Client: The target is a transcriptional regulator from Methanobrevibacter: MNISSYRVKVMKTLKDEVKIPTVIVKDCDIVPNHISKVLSELKEVGAVECLNEEAKGRLYGLTDLGDEIVDNLAE

The starting minibinder is: MRTRRERRLRRARALVNFVKRYKEEILEEEYEDVKDFIQEERDEAYREALEDGNDELAEAAEELKELLNQ

The predicted pose of the binder on its target:
Amino acid sequence: MNISSYRVKVMKTLKDEVKIPTVIVKDCDIVPNHISKVLSELKEVGAVECLNEEAKGRLYGLTDLGDEIVDNLAE
Amino acid sequence: MRTRRERRLRRARALVNFVKRYKEEILEEEYEDVKDFIQEERDEAYREALEDGNDELAEAAEELKELLNQ
Repeated sequence: MNISSYRVKVMKTLKDEVKIPTVIVKDCDIVPNHISKVLSELKEVGAVECLNEEAKGRLYGLTDLGDEIVDNLAE
Repeated sequence: MRTRRERRLRRARALVNFVKRYKEEILEEEYEDVKDFIQEERDEAYREALEDGNDELAEAAEELKELLNQ
């Protein structure tokens, strides 16, 4: 449940937002050394994407699938 | 289920929100890592708004332009 609840928090904080990992850590109150793994897992399942993967920055947002997942959780 | 038009608008608005937060909370170094990408997204949003006649996207692109030029 620890990583699972972090995944839900991260997806919820990205609703209508794009964020870098530092901001996600602050907003979700996640242990910082977990954020890379959580984001990697969300990318692997197709729920988040890195908008600037070809650059050195790591700006993340929800995919259409991620949006649908969050929308269903809120209800 | 969202259209391309809706997805583009949501992305532009999300970038506006991110840049607003930079002015208040994010270190300059972290912002510089993504700045060029955000400027490219602003330009693309503006081009697409003109091509599609999308006034809402044009508004978001103009807001992003103003925030980035401050």

Consultant: Every structure and effect on binding here is computed, a judgment from the predicted interface rather than a measurement.

Client: The first step is E30→I. In the binder's second helix, E30 lies against the target's I20 and T22 and hydrogen-bonds to T22.

Consultant: It ranks far worse, and the parent sequence stays. The binder cannot be placed with confidence, so there are no new contacts to read. Isoleucine cannot form that side-chain hydrogen bond, which may help anchor the helix.

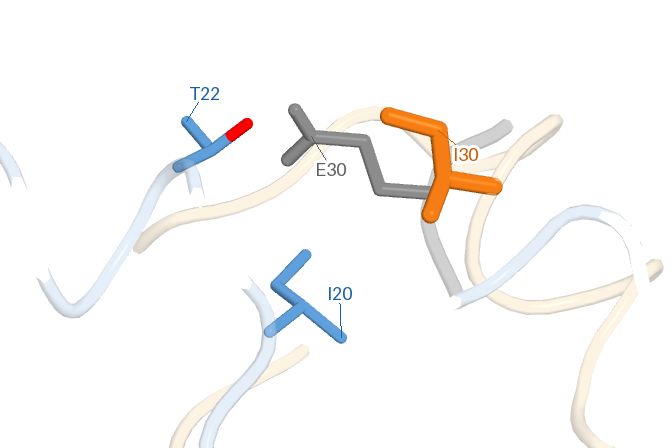
E30→I beside target I20 and T22, with the old side chain gray, the new one orange and target residues blue. Only one of the repeated predictions is pictured each time, with dashes for its possible hydrogen bonds; the text follows the consensus of the predictions, so the two can differ.

Client: What about R2→Y/A14→L? R2, in the opening loop, touches target D67 and sits near the like-charged K15. A14, in the first helix, rests on target E17 and V18.

Consultant: The pair is predicted to weaken binding and is dropped. Y2 only grazes target D64 and D67, while L14 adds D16 to its contacts. Other contacts shift, and binder E30 loses its hydrogen bond to target T22. That loss may matter, but neither change can be singled out.

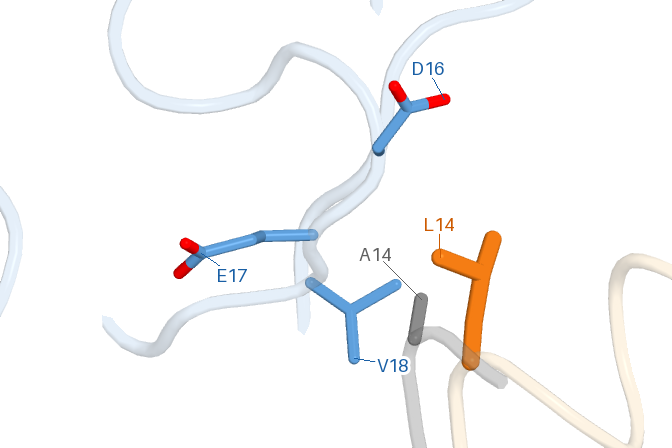
A14→L with target D16, E17 and V18.

Client: And D33→P, where the second helix leans on target K56?

Consultant: The ranking hardly moves, so D33 stays. Proline just brushes target K56 and G57, and binder F18 picks up target K19. The aspartate's contact seems dispensable.

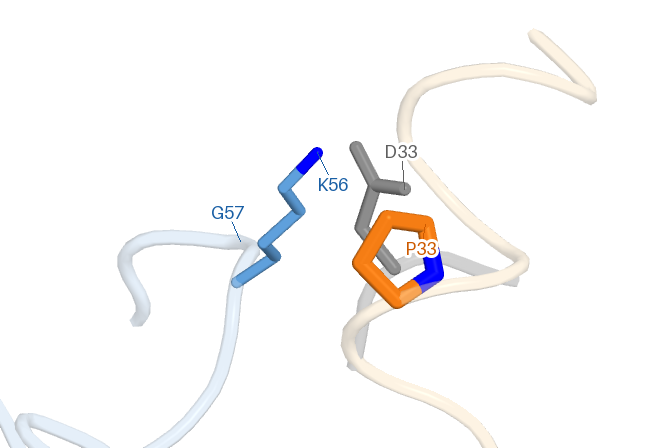
D33→P with target K56 and G57.

Client: Next is E24→P, late in the first helix. E24 has no lasting contact with the target.

Consultant: This comes out ahead in the prediction and becomes the parent sequence. P24 makes no steady contact either, but binder N17 gains a hydrogen bond to target E17, and F18 and Y22 settle against target K19. Binder R21 leaves both the like-charged target K19 and its salt bridge with D27. Proline restricts the backbone, so it may reshape the helix end and reposition its neighbors.

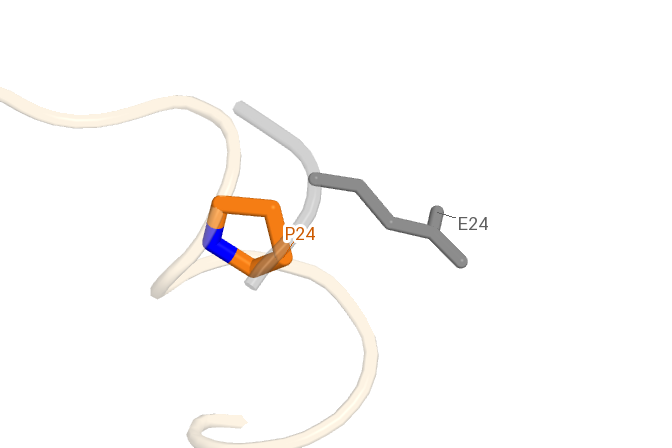
E24→P, with no target residue near enough to show.

Client: How does R2→H fare? R2 now lies against target D67 and forms a salt bridge with it.

Consultant: It ranks about level and is not kept. Histidine hydrogen-bonds to D67, which apparently serves as well as the charge pair.

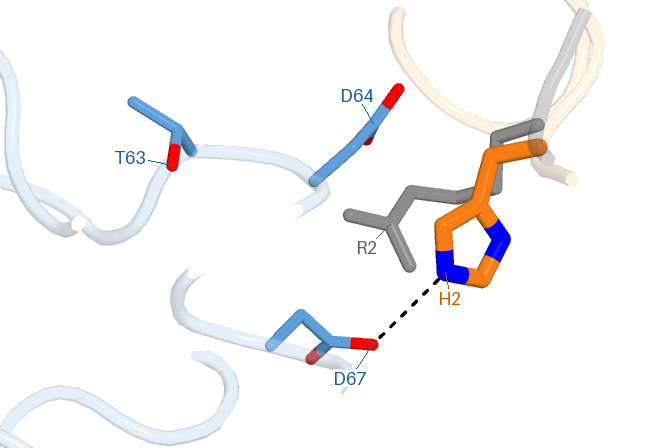
R2→H with target T63, D64 and D67.

Client: Then Y22→F, in the first helix. The tyrosine hydrogen-bonds to target E17 and covers K19 and V23.

Consultant: Predicted binding weakens, so tyrosine stays. F22 holds no steady contact, and binder N17 also loses its bond to target E17. Since only the hydroxyl is removed, that group probably holds the ring in place.

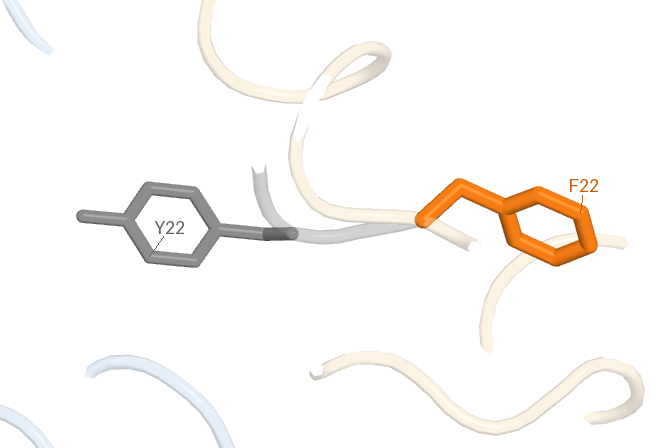
Y22→F, with the old binder laid onto the new pose and no target residue near enough to show.

Client: What does R7→Y do? This first-helix arginine forms a salt bridge with target D64.

Consultant: It makes little difference to the ranking, and R7 remains. Tyrosine hydrogen-bonds to target E49 instead, while binder R11 meets target L51, and V34 and I38 meet L59. These gains may offset the lost bridge.

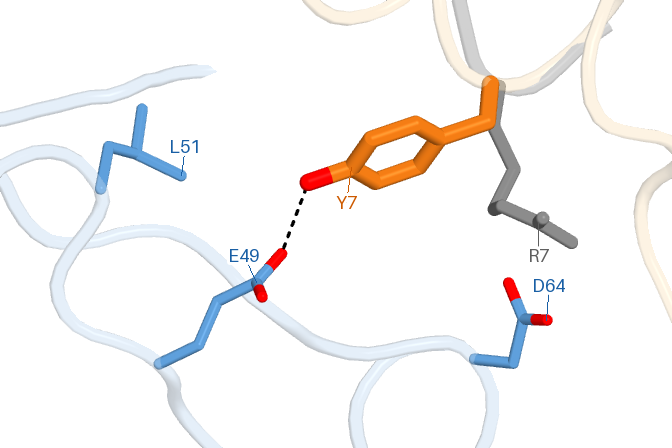
R7→Y with target E49, L51 and D64.

Client: Now A14→L alone, with the alanine still resting on target E17 and V18.

Consultant: It is predicted to strengthen binding and joins P24 in the parent sequence. Leucine spans target D16, E17 and V18, although binder R2 stops packing against target D67 and N17 loses its hydrogen bond. The larger nonpolar side chain likely fills space along this loop. The earlier pair may have suffered from R2→Y, but it also lacked P24, so the comparison is imperfect.

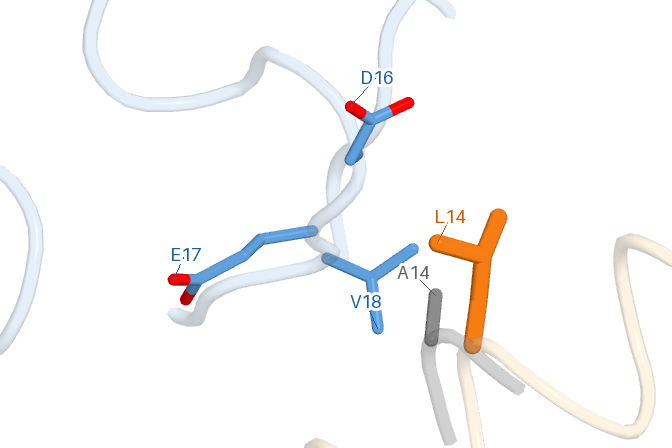
A14→L with target D16, E17 and V18.

Client: What about N17→S? This first-helix residue now only skims the target's E17.

Consultant: The prediction is essentially unchanged, and N17 stays. Serine has no steady contact, while binder Y22 gains a hydrogen bond to target D27. Position 17 seems to contribute little in this parent.

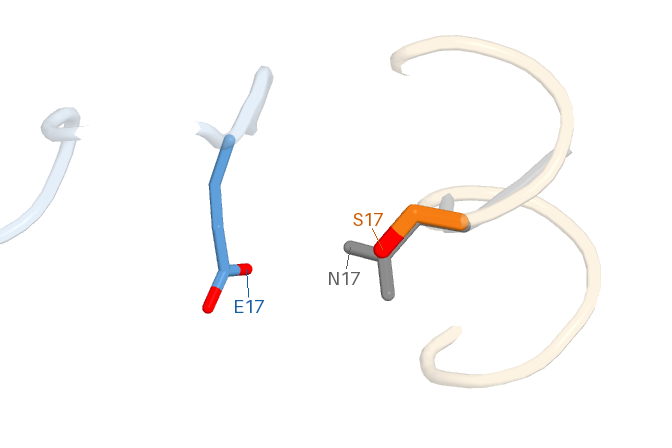
N17→S with target E17.

Client: Next, R21→K/E25→R, toward the end of the first helix. R21 is in faint contact with target E17, and E25 has no regular partner.

Consultant: Together they rank better, and both are carried forward. K21 forms a salt bridge with target E17, and R25 forms one with D27 despite the nearby positive K26. Binder V34 and I38 gain target L59, while D33 loses a salt bridge to K56. Matching the target's acidic residues plausibly helps, though the credit cannot be divided between the changes.

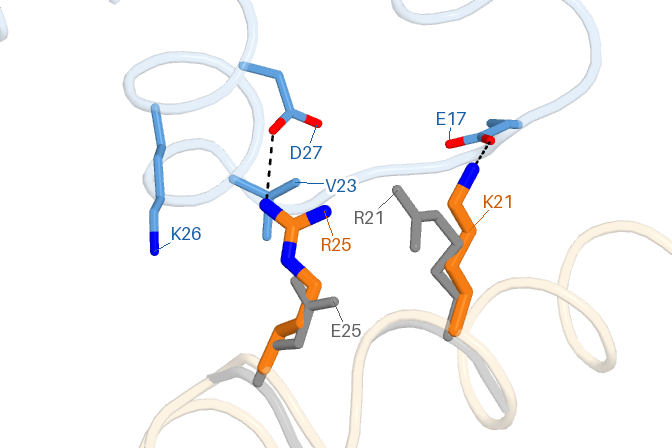
R21→K/E25→R with target E17, V23, K26 and D27.

Client: And Y22→Q? The tyrosine hydrogen-bonds to target E17 and lies across E17, K19 and V23.

Consultant: That comes out behind and is discarded. Glutamine only grazes those residues and V18. Binder F18 loses target K19, E30 no longer packs against T22, and R25 comes near the like-charged K19. Taken with the phenylalanine result, this suggests the site needs both ring and hydroxyl.

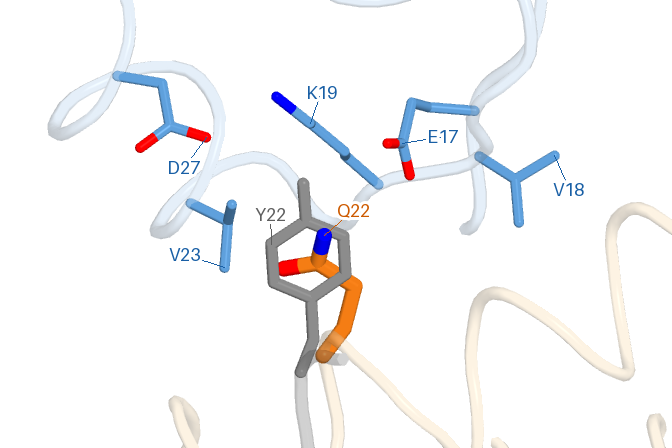
Y22→Q with target E17, V18, K19, V23 and D27.

Client: How about Y46→L, at a second-helix position with no steady target contact?

Consultant: It ranks much the same, leaving the parent sequence as it is. Leucine also stays clear of the target, which probably explains the indifference.

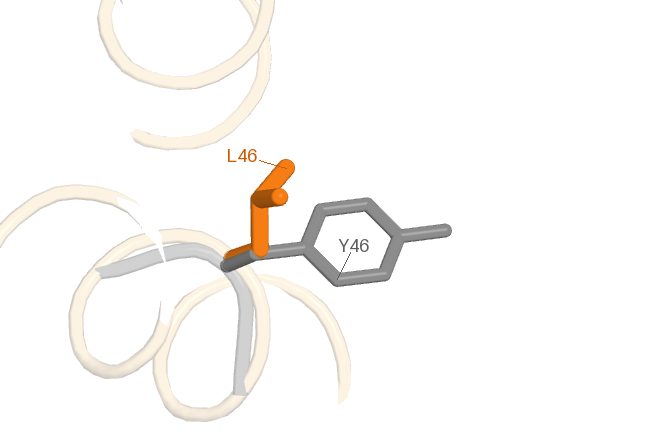
Y46→L, with no target residue near enough to show.

Client: Then F18→Y. From the first helix, F18 nestles against target V18, K19, I20 and L59.

Consultant: The model predicts much weaker binding, so F18 is retained. Tyrosine keeps V18 and L59 but loses K19 and I20. In the second helix, binder D33, V34 and I38 come away from target K56, G57 and L59, respectively. A hydroxyl is costly to bury without a partner, and in this largely nonpolar patch it probably disturbs the fit of both helices.

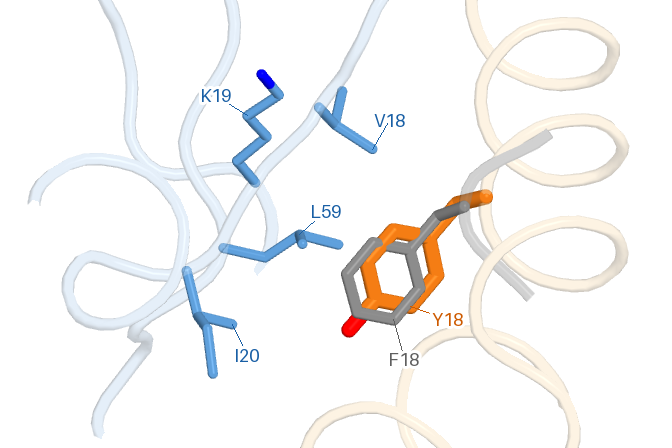
F18→Y with target V18, K19, I20 and L59.

Client: What happens with L14→S, where leucine covers target D16, E17 and V18?

Consultant: It ranks worse, and leucine stays. Serine reaches only V18. Binder N17 regains its hydrogen bond to target E17, but V34 and I38 lose target G57 and L59. Like alanine, serine seems too small to cover the loop.

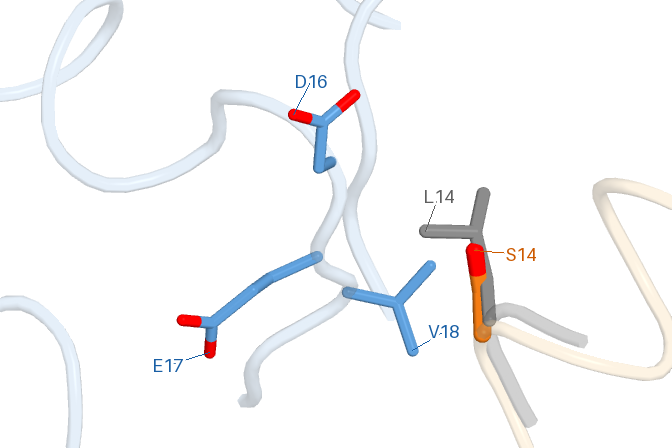
L14→S with target D16, E17 and V18.

Client: And M1→L? The binder's first residue only brushes target D64.

Consultant: There is no appreciable shift in rank, so M1 remains. Leucine finds no lasting contact, and there was probably little to lose.

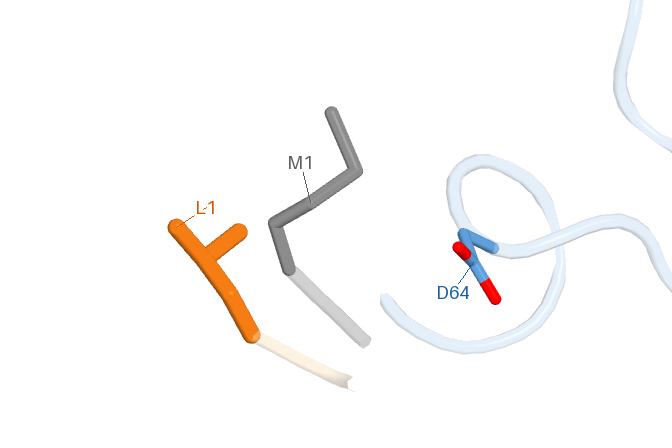
M1→L with target D64.

Client: Consider Y22→Q/D33→E. Y22 has its hydrogen bond to target E17 and its contacts with E17, K19 and V23, while D33 rests on target K56.

Consultant: The combination falls behind in the prediction and is set aside. E33 keeps K56 and adds a salt bridge to target R58, but Q22 retains only K19. Again binder F18 loses target K19, and R25 approaches that positive charge. Y22→Q also ranks worse alone, so it is the likely cause, and the new bridge does not rescue it.

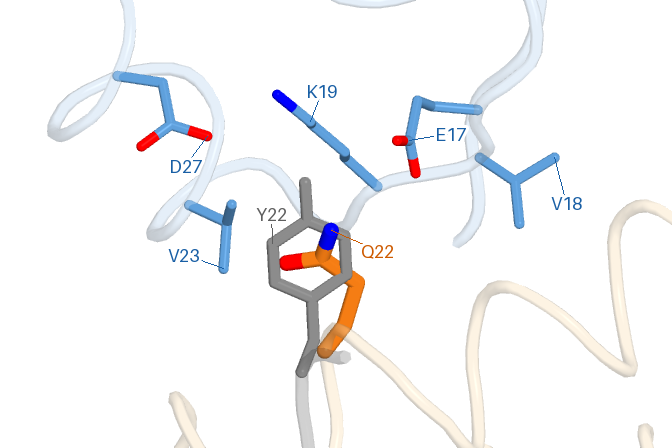
Y22→Q with target E17, V18, K19, V23 and D27.

Client: What about D36→R/Y46→L? Neither second-helix residue touches the target consistently.

Consultant: They come out about even with the parent sequence and are not adopted. Neither new side chain engages the target, though binder R2 now packs against target D64. Both positions appear to lie outside the interface.

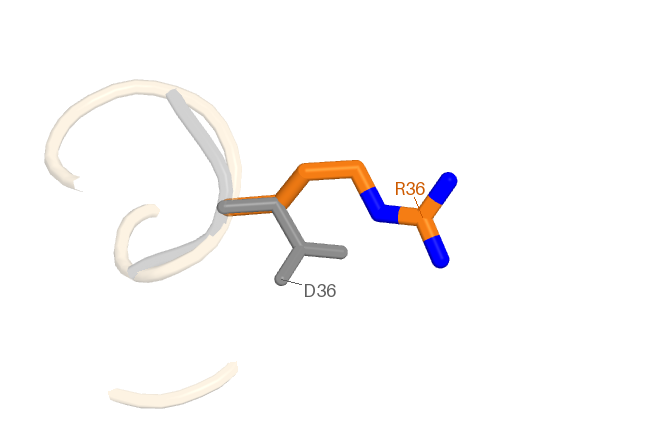
D36→R, with no target residue near enough to show.

Client: Which design is best overall?

Consultant: The one carrying A14→L/R21→K/E24→P/E25→R. It ranks far better than the start, and its interface is predicted with confidence.

Its sequence is: MRTRRERRLRRARLLVNFVKKYKPRILEEEYEDVKDFIQEERDEAYREALEDGNDELAEAAEELKELLNQ

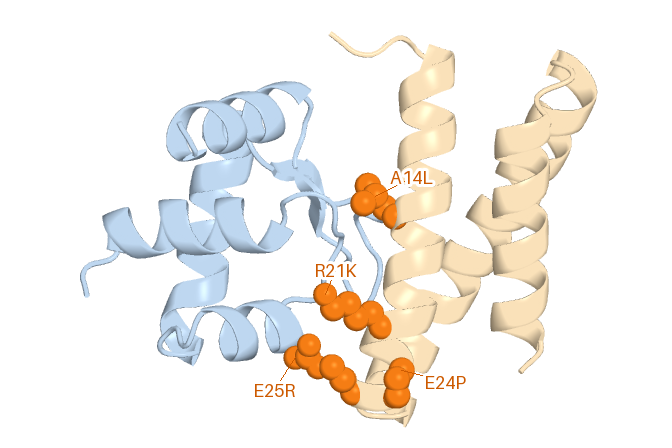
The final complex, with the target pale blue, the binder pale orange and side chains that differ from the start as orange spheres.

Client: So what does this target want from a binder?

Consultant: The predictions favor a nonpolar center, with binder F18 against target V18, K19, I20 and L59, and a bulky leucine at 14 covering the target's D16 to V18 loop. Binder V34, F37 and I38 also gather on target L59, though none is changed in these steps.

Beside that center, they favor side chains that both pack and hydrogen-bond: tyrosine at 22 for target E17, and glutamate at 30 for target T22. Proline at 24 seems to help indirectly. At the edges, binder K21 and R25 are favored as a pair, facing target E17 and D27. Binder R2, R7 and R10 meet the acidic target residues D16, D64 and D67, although histidine at 2 or tyrosine at 7 does about as well. Positions 1, 17, 33, 36 and 46 also tolerate the replacements tried.

The predictions argue against adding a hydroxyl at 18, removing the ring or hydroxyl at 22, shrinking 14, or replacing the glutamate at 30 with a nonpolar side chain such as isoleucine.